# Designing a nanobody against molybdopterin synthase

The target is the molybdopterin synthase catalytic subunit from a Leptospiraceae bacterium.

Target sequence: MKPFETAVKNPTIYARISDQALDSGELDRFCADDDRSGGQVLFRGVVRGSADGRAVARLEYEVHEAIAVNTMRTILQEVAASSALHFAGAIHRGGVVLPGQPAVLVLTAARHRRAAYQANEAIIHRIKHEAPIWKKEVFVDGTHRWGHNCEH

Starting nanobody, numbered sequentially along its chain: QVQLQESGGGLVQAGGSLRLSCAKSGRGFYISLMGWFRQAPGKEREFVAAIIWSNGNANYADSVKGRFTILRDKGMNTAYLQMNSLEPEDTAVYYCAAKVRYKGSSLGAEFWGQGTQVTVSS

Here is the predicted structure of the unmutated complex.
């Protein structure tokens, strides 16, 4: 029996690819005046100035917008259902992103903060691994490499 | 180390078919996504198709939808691109790409194949 758990029907889902600087306000408006969500979590993935000791000049994202949006929507819908979210949204940059600029935003809203946190982490993990959004790192010395996540 | 081995490119007449293969080798990684891109001379590289490894959901560029099919064989760590009803505009170097995840980690990596030429004659 689950006397205190309520399935959330029709959570609000928002997914977009932007070639412009990201604005968290684009996501925040979906949670305005939401008196049912006690937990809202925003993740901001920001481009770092170095990778593996090498200075990064920019990231270039290779993205087919419609396909990436569809993949992100599917991820958001599945996680929202399993975590009883009221809102799940993500915006990912396409094109050129400079160090210090956000490349991705993820906002989750749920009754309580634990669900919002856990869902937020699951969403960004799945976007990074399942969405056809490919990162090219361009270094100050003029060389490049495709998507590398080793830390050091 | 992860390596991607591409095969199946070649010369074919318009209306014909080809099947490209991309096999991942290397231990210690799980495939999350495999896909295909293509680049014609003087053009930017463009997305063709991708398949999510865990559930088999596939996505296609509009220009190939209905003609191309991406398939996976999880046991062989191999993706295939079945290309039917080929047109001269499909002529390009086709690149396999994979997103992988290291076992026991949230870290991943992206790898690209060397490319294989597909030429469609009229």
């Amino acid at each position: 029996m689950k006397p205190f758990e309520t399935a959330v029907k029709n959570p609000t889902i928002y997914a977009r690819i932007s070639d412009q600087a990201l604005d968290s306000g684009e996501l925040d408006r979906f949670c305005a005046d939401d008196d049912r969500s006690g937990g809202q979590v925003l993740f901001r993935g920001v481009v770092r100035g170095s990778a593996d000791g090498r200075a990064v000049a920019r990231l270039e994202y290779e993205v087919h917008e419609a396909i990436a949006v569809n993949t992100m929507r599917t991820i958001l819908q599945e996680v929202a259902a399993s975590s009883a979210l009221h809102f799940a949204g993500a915006i990912h940059r396409g094109g050129v992103v400079l160090p210090g600029q956000p490349a991705v935003l993820v906002l989750t809203a749920a009754r309580h903060r634990r669900a919002a946190y856990q869902a937020n982490e699951a969403i960004i993990h799945r976007i990074k691994h399942e969405a056809p959004i490919w990162k090219k790192e361009v270094f100050v010395d003029g060389t490049h490499r495709w998507g590398h996540n080793c830390e050091h | 180390q992860v390596q991607l081995q591409e095969s199946g490119g070649g010369l074919v007449q318009a209306g014909g078919s080809l099947r490209l293969s991309c096999a991942k080798s290397g231990r210690g990684f799980y495939i999350s996504l495999m896909g295909w891109f293509r680049q014609a001379p003087g053009k930017e590289r463009e997305f063709v198709a991708a398949i999510i490894w865990s559930n088999g959901n596939a996505n296609y560029a509009d220009s190939v939808k209905g003609r191309f099919t991406i398939l996976r064989d999880k046991g062989m760590n191999t993706a295939y691109l079945q290309m039917n009803s080929l047109e001269p505009e499909d002529t390009a170097v086709y690149y396999c790409a994979a997103k992988v995840r290291y076992k026991g980690s949230s870290l991943g990596a992206e790898f690209w194949g060397q490319g294989t030429q597909v030429t469609v004659s009229s």

All structures and changes in binding here are computed rather than measured, and reflect how a structure prediction model judges each variant's interface.

1. What happens if we change the binder's leucine 33 to arginine in CDR1 and leucine 107 to tyrosine in CDR3? The modelled interaction gets much weaker, and no reliable complex emerges. Leu33 rests against the target's Glu130 and Trp134, and Leu107 against its Asn149 and Glu151. Arginine may fit poorly where a compact hydrophobic side chain meets tryptophan, but either mutation could be responsible. The starting design remains the template, the best design so far and the basis for the next candidate.

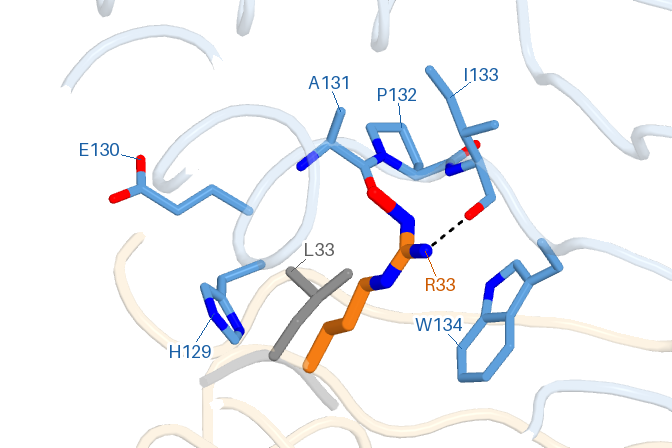
Leucine 33 to arginine, with the old side chain in gray, the new one in orange and target residues, including Glu130 and Trp134, in blue. Only one of the repeated predictions is pictured each time, with dashes for its possible hydrogen bonds; the description keeps to bonds found in a majority of the models.

2. How about arginine 101 to leucine with glutamate 110 to lysine, both in CDR3? By the model, this candidate is far less likely to bind, and its position on the target is uncertain. In the template, Arg101 touches target His129, while Glu110 lies against target Trp134 and Gly147 and hydrogen bonds to the backbone of Lys135. Lysine reverses the charge and its side chain cannot accept a hydrogen bond, which may contribute to the loss.

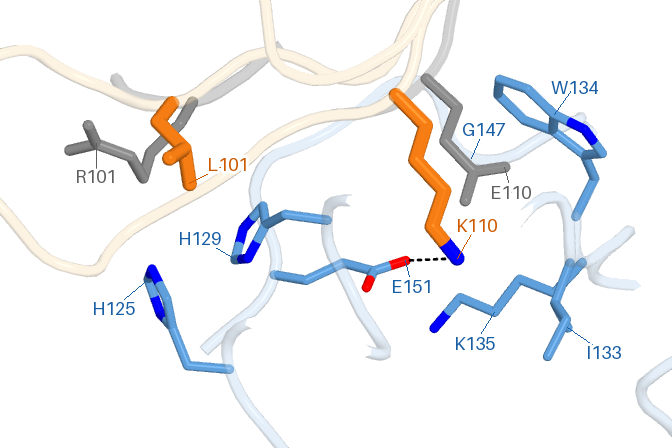
Glutamate 110 to lysine and arginine 101 to leucine, with target His129, Trp134 and Lys135.

3. Suppose we change isoleucine 52 to valine in CDR2 and leucine 107 to glutamate: what follows? The modelled interaction is essentially unchanged, so the template stays. Valine, one carbon smaller, still reaches target Glu130. Glu107 gives up leucine's contacts with target Asn149 and Glu151 and only grazes His129. The binder's Ala109 and Glu110 pick up target His148, while its Asn59 loses a hydrogen bond to target Thr71, so gains and losses may cancel.

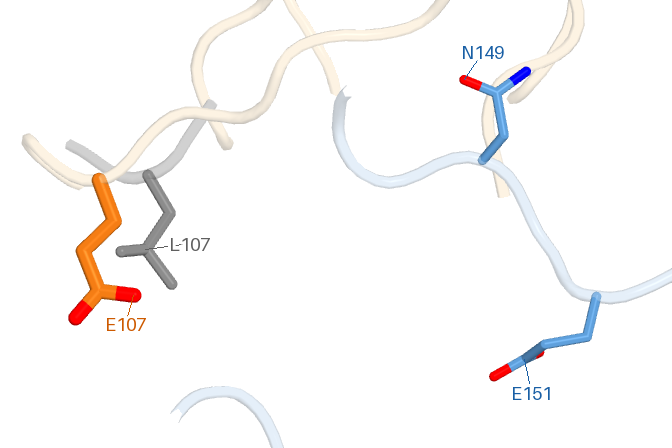
Leucine 107 to glutamate, with target Asn149 and Glu151.

4. What would you expect from serine 32 to aspartate in CDR1 and glutamate 110 to tyrosine? Predicted binding falls sharply, and the model cannot settle on an arrangement. Ser32 sits against target His129, so aspartate could bring a negative charge near the neighbouring Glu130. Tyrosine may also struggle to reproduce glutamate's hydrogen bond to the target's Lys135 backbone. Neither mutation is kept.

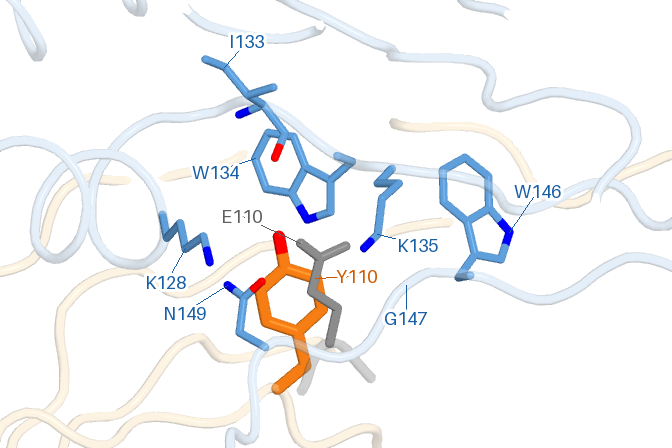
Glutamate 110 to tyrosine, with target Trp134, Lys135 and Gly147.

5. And if serine 106 to threonine, in CDR3, accompanies leucine 107 to glutamate? The modelled interaction gets stronger, and both mutations enter the template. Thr106 keeps serine's backbone hydrogen bond to target His129, while Glu107 again leaves target Asn149 and Glu151. The binder's Ala109 meets target His148, and its Glu110 moves its backbone hydrogen bonding from target Gly147 to His148. Candidate 3 makes similar changes without benefit, which hints at a role for threonine, though the contacts do not explain the difference.

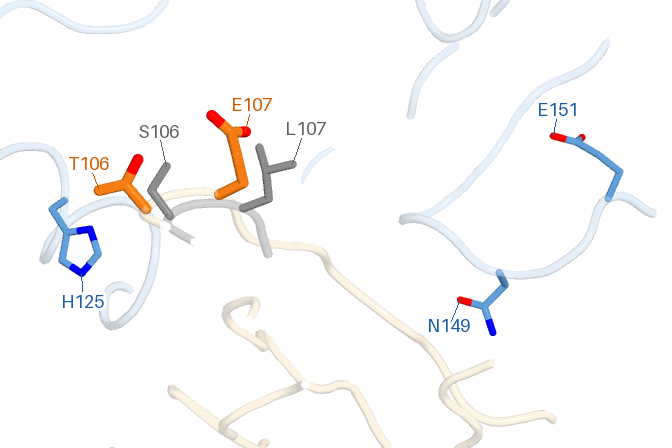
Serine 106 to threonine and leucine 107 to glutamate, with target His125, Asn149 and Glu151.

6. What comes of shortening two CDR3 side chains, lysine 99 to valine and glutamate 110 to aspartate? Binding becomes much less likely by the model, which finds no dependable placement. In the template, Lys99 hydrogen bonds to the target backbone at Lys128, Ala131 and Ile133 and lies along His129 and Trp134. Valine has neither the reach nor the amino group for those bonds, and aspartate may fall short of target Lys135. Either loss could matter, and both mutations are dropped.

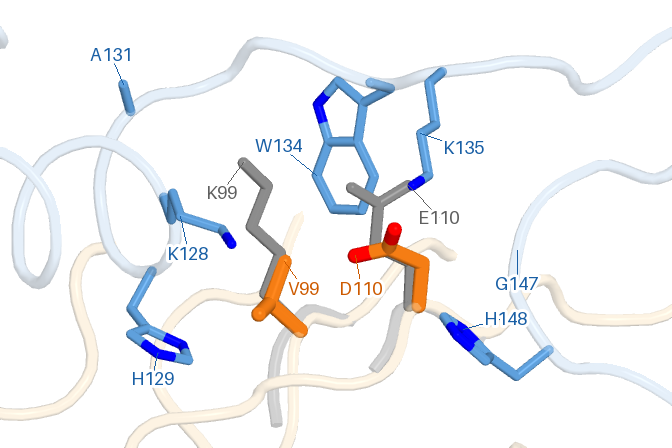
Lysine 99 to valine and glutamate 110 to aspartate, overlaid on the earlier design's pose, with target Lys128, Ala131, Trp134 and Lys135.

7. Where do glutamate 107 to glycine and glutamate 110 to isoleucine take us? They give a much weaker modelled interaction, so the template stands. Position 107 has little contact either way. Ile110 still touches target Trp134 but loses the hydrogen bond to Lys135, and its backbone pairs with Gly147 instead of His148. The binder's Ala109 and Phe111 also leave target His148, and its Trp112 leaves target Trp134, suggesting that this whole stretch sits less snugly.

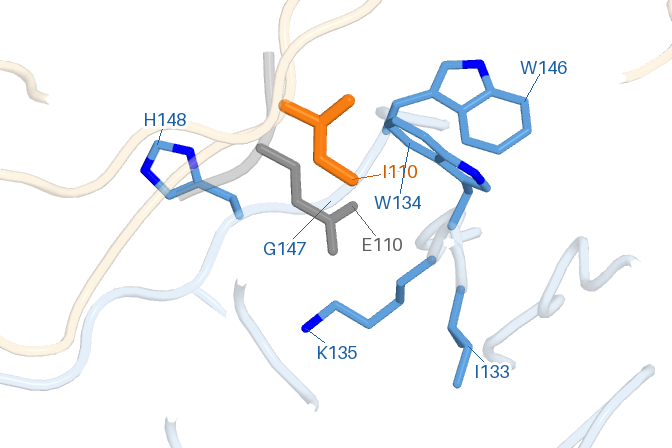
Glutamate 110 to isoleucine, with target Trp134, Lys135, Gly147 and His148.

8. What about asparagine 59 to valine in CDR2 and alanine 97 to phenylalanine in CDR3? This candidate is less likely to bind, by the model, and is set aside. Val59 keeps the contact with target Ile67 and adds His64, while Phe97 meets target Trp134 as alanine does. The binder shifts, however, and its framework residues Phe37 and Phe47 lose target Glu62 and Ile67 respectively, although its Glu44 gains a salt bridge to target Lys136. The larger ring at 97 may force that adjustment.

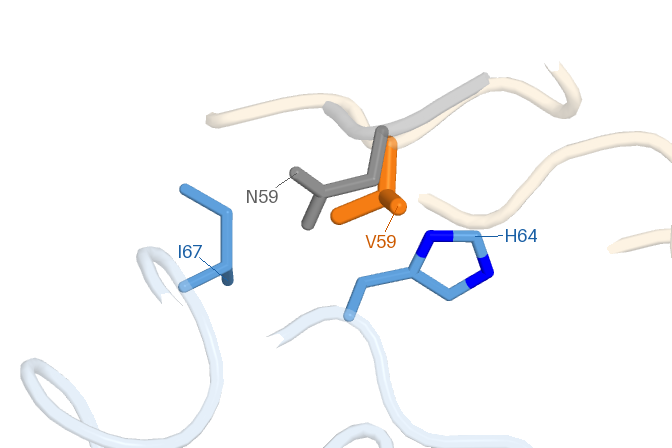
Asparagine 59 to valine, with target His64 and Ile67 and the old binder overlaid on the new pose.

9. How does the binder respond to asparagine 57 to aspartate in CDR2 and alanine 109 to glycine in CDR3? The model finds it more likely to bind, and it becomes the template. Asn57 has no steady partner, whereas Asp57 rests on target Ile67. Gly109 gives up alanine's contact with target His148 and only brushes the surface. The binder also moves, and its Ser32 now hydrogen bonds to the target's His129 backbone and touches Glu130. Glycine's flexibility might permit this seating, but the two mutations are not tested separately.

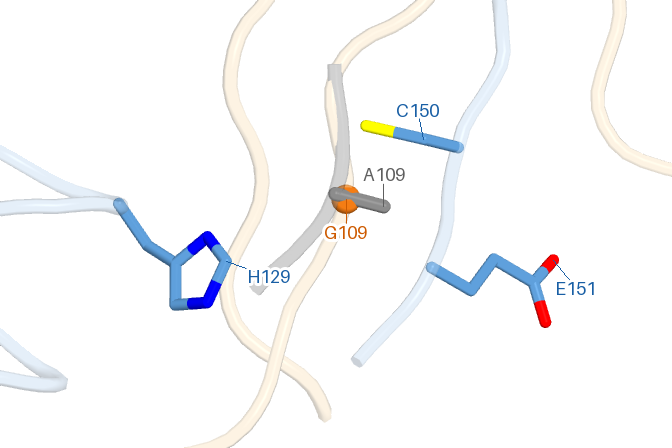
Alanine 109 to glycine, with target His129, Cys150 and Glu151 and the old binder overlaid on the new pose.

10. What if we change serine 32 to asparagine and isoleucine 52 to threonine? The modelled interaction weakens, and neither is retained. Asn32 preserves the hydrogen bond to target His129. Ile52, however, now lies against target Ile67 and Pro132, and the smaller, more polar threonine scarcely reaches Ile67. The binder's Asp57 loses that residue too, and its Leu33 leaves target Glu130 and Ala131. Looser packing over this partly hydrophobic patch is a plausible cause.

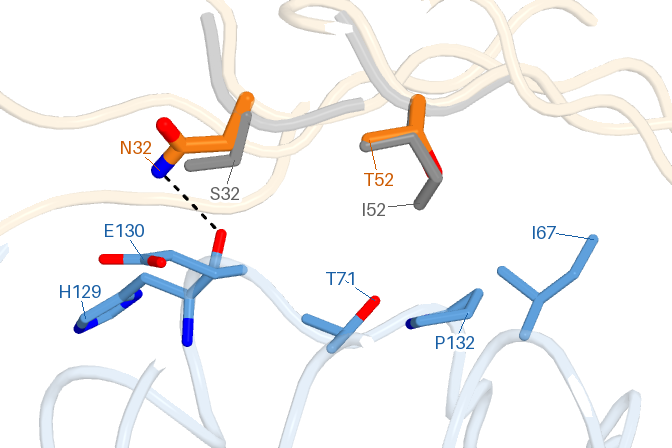
Serine 32 to asparagine and isoleucine 52 to threonine, with target Ile67, His129, Glu130 and Pro132.

11. Which way do asparagine 59 to isoleucine and, in CDR3, glycine 108 to tyrosine move the prediction? Binding becomes far less likely in the model, leaving the template as it is. Ile59 exchanges asparagine's packing on target His64 and Ile67 for glancing contacts. Tyr108 replaces glycine's backbone hydrogen bonds to target His129 and His152 with bonds to Lys128 and Asn149. The binder shifts and its Ser32 loses its hydrogen bond, so tyrosine's new contacts may come at a cost elsewhere.

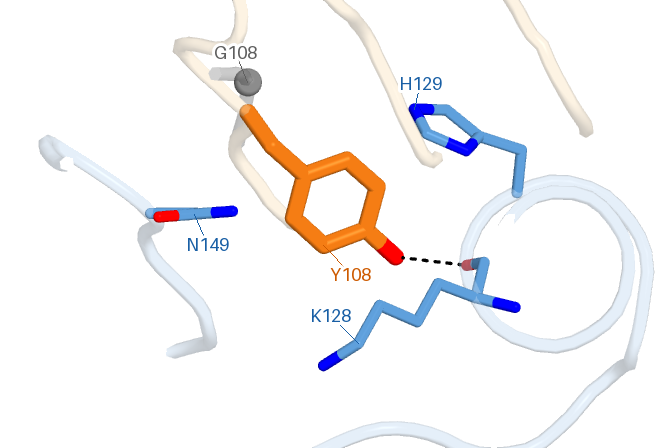
Glycine 108 to tyrosine, with target Lys128, His129 and Asn149 and the old binder overlaid on the new pose.

12. What do you predict for arginine 101 to tyrosine with glycine 108 to proline? The candidate is about as likely to bind as the template, by the model, and is not adopted. Arg101 forms a salt bridge with target Glu130 but also sits near the positive Arg126. Tyrosine gives up both attraction and repulsion and rests on target His129. Pro108 trades glycine's hydrogen bonds for packing against target Lys128 and His129. As the binder shifts, its Arg45 gains a salt bridge to target Glu62, perhaps offsetting the losses.

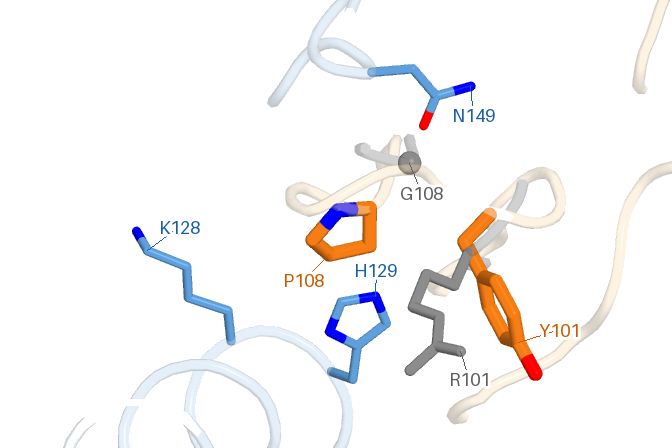
Arginine 101 to tyrosine and glycine 108 to proline, with target Lys128, His129 and Asn149 and the old binder overlaid on the new pose.

13. How do two added acids fare, serine 32 to aspartate and asparagine 59 to aspartate? The modelled interaction gets far weaker, and both are discarded. Asp32 loses serine's hydrogen bond to the target's His129 backbone and sits close to the negative Glu130. Asp59 keeps target Ile67 but loses His64. Replacing a hydrogen bond donor with a repelling charge at 32 is a likely problem, though position 59 may contribute.

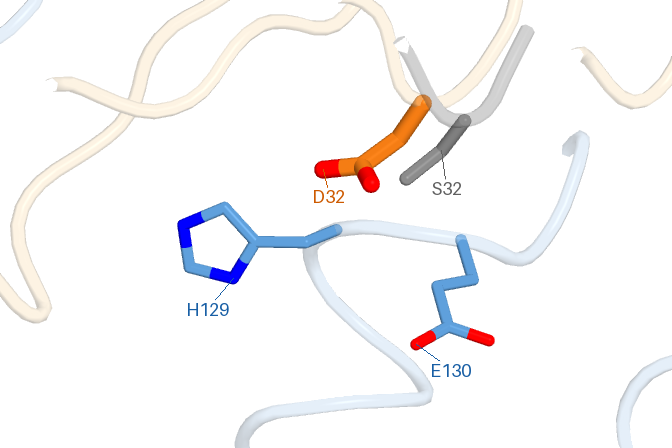
Serine 32 to aspartate, with target His129 and Glu130.

14. What is the effect of asparagine 59 to leucine with arginine 101 to glycine? Predicted binding drops steeply, so the template holds. Leu59 stays on target Ile67 and swaps His64 for Pro132. Gly101 loses arginine's packing on target Arg126 and its salt bridge with Glu130, and the binder shifts. Candidate 12 tolerates losing that bridge, so the trouble may lie in having no side chain at 101, or in leucine at 59.

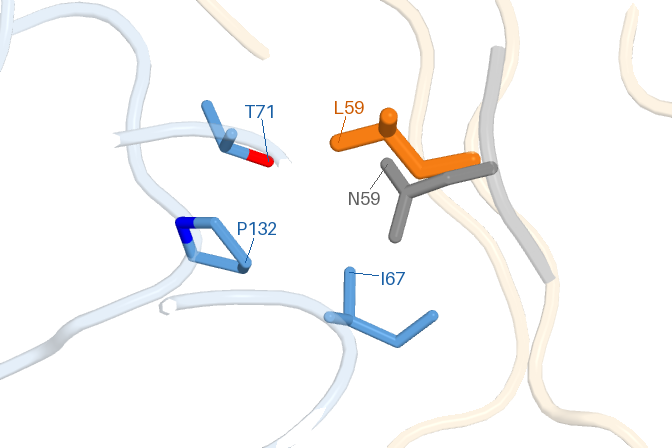
Asparagine 59 to leucine, with target Ile67, Thr71 and Pro132 and the old binder overlaid on the new pose.

15. And arginine 101 to phenylalanine with threonine 106 to aspartate? This pair makes the modelled interaction weaker and is not kept. In a shifted complex, Phe101 lies on target Lys128 and His129 instead of Arg126 and Glu130. Asp106 retains a hydrogen bond to target His125 and meets Lys128, but loses threonine's packing on Ala122 and His125. Since candidate 12 accommodates a ring at 101, suspicion leans toward aspartate, without proof.

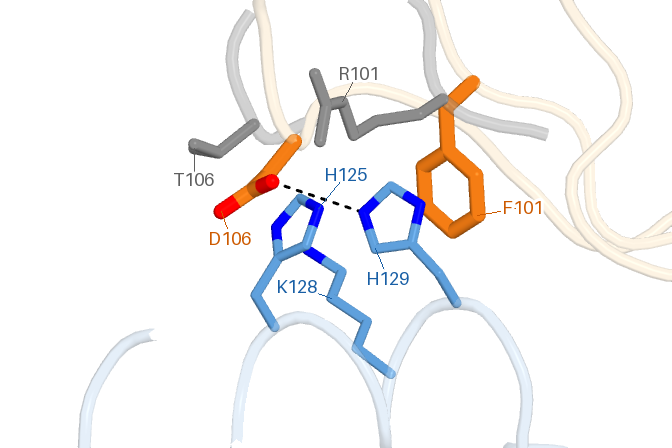
Arginine 101 to phenylalanine and threonine 106 to aspartate, with target His125, Lys128 and His129 and the old binder overlaid on the new pose.

16. What happens when isoleucine 52 to valine is paired with glutamate 110 to isoleucine? The modelled interaction strengthens, and both join the template. Val52 touches target Ile67 and Pro132 more lightly than isoleucine does. In the outgoing template, Glu110 makes only a backbone hydrogen bond with target Cys150, whereas Ile110 lies against target Gly147 and His148 and bonds through its backbone to Asn149. The binder's Glu107 and Trp112 gain hydrogen bonds to target His125 and Gly147 respectively. Unlike in candidate 7, there is no bond to target Lys135 to lose, which may explain the contrast, although the partner mutation also differs.

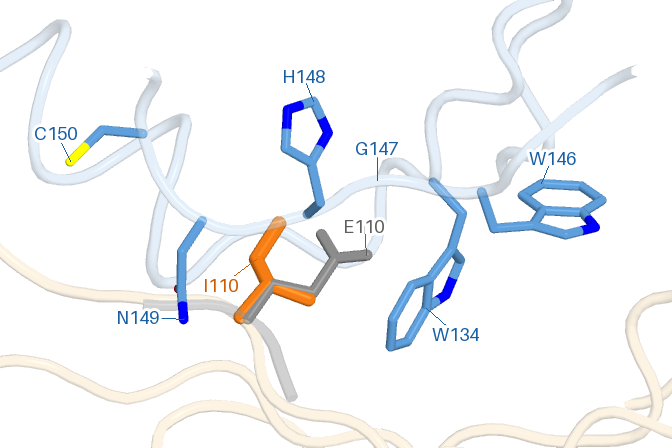
Glutamate 110 to isoleucine, with target Gly147, His148, Asn149 and Cys150.

17. What if we restore two starting residues, changing threonine 106 to serine and glycine 109 to alanine? By the model, the candidate is much less likely to bind, so neither reversal is kept. Thr106 nestles against target Ala122, His125 and Arg126 and hydrogen bonds to His125, while serine offers only a backbone bond to His129. Position 109 has little contact in either form. The binder's Arg101 also loses its packing on target Arg126, and its Glu107 loses the bond to His125. Threonine's methyl group, glycine's flexibility or both may hold CDR3 against this target helix.

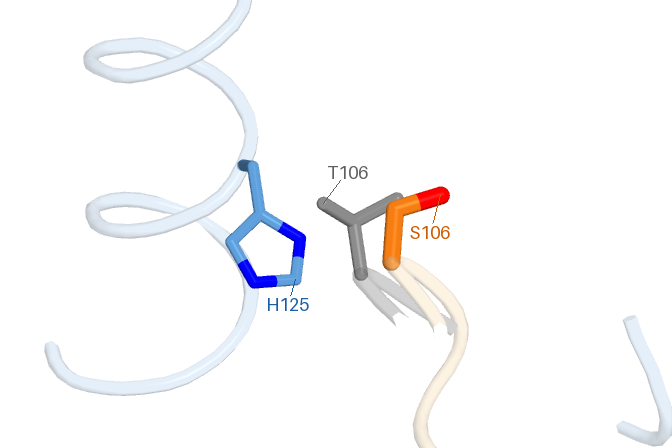
Threonine 106 to serine, with target His125 and the old binder overlaid on the new pose.

The best design overall is candidate 16, which the model finds far more likely to bind than the starting nanobody. It carries isoleucine 52 to valine, asparagine 57 to aspartate, serine 106 to threonine, leucine 107 to glutamate, alanine 109 to glycine and glutamate 110 to isoleucine.

Final sequence: QVQLQESGGGLVQAGGSLRLSCAKSGRGFYISLMGWFRQAPGKEREFVAAIVWSNGDANYADSVKGRFTILRDKGMNTAYLQMNSLEPEDTAVYYCAAKVRYKGSTEGGIFWGQGTQVTVSS

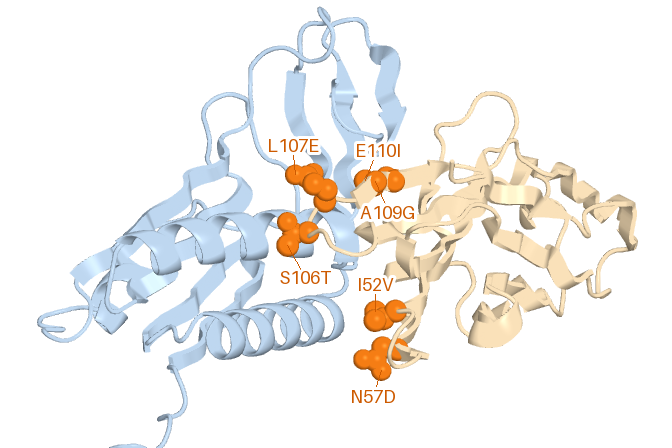
The final complex, with the target in pale blue, the binder in pale orange and side chains that differ from the start as orange spheres.

So what does this target want from a binder? The predictions favor a hydrophobic surround for its Trp134 and Trp146, supplied by the binder's Leu33, Phe37, Phe47 and Trp112 and the small Ala50 and Ala97. The target backbone from Lys128 to Ile133 takes hydrogen bond donors, a long lysine at binder position 99 and a small serine at 32. In CDR3, the favored combination is Thr106 and Glu107 against target His125, with a flexible Gly109. Position 110 appears to depend on context, with glutamate favored while it reaches target Lys135 and isoleucine fitting once the loop sits differently.

The predictions disfavor candidates with an acid at binder position 32, arginine at 33, a bulky ring at 97, a short side chain at 99 or any tested replacement for Asn59. Because every mutation comes with a partner, these are leads about single positions, and the firmest support is for the combinations.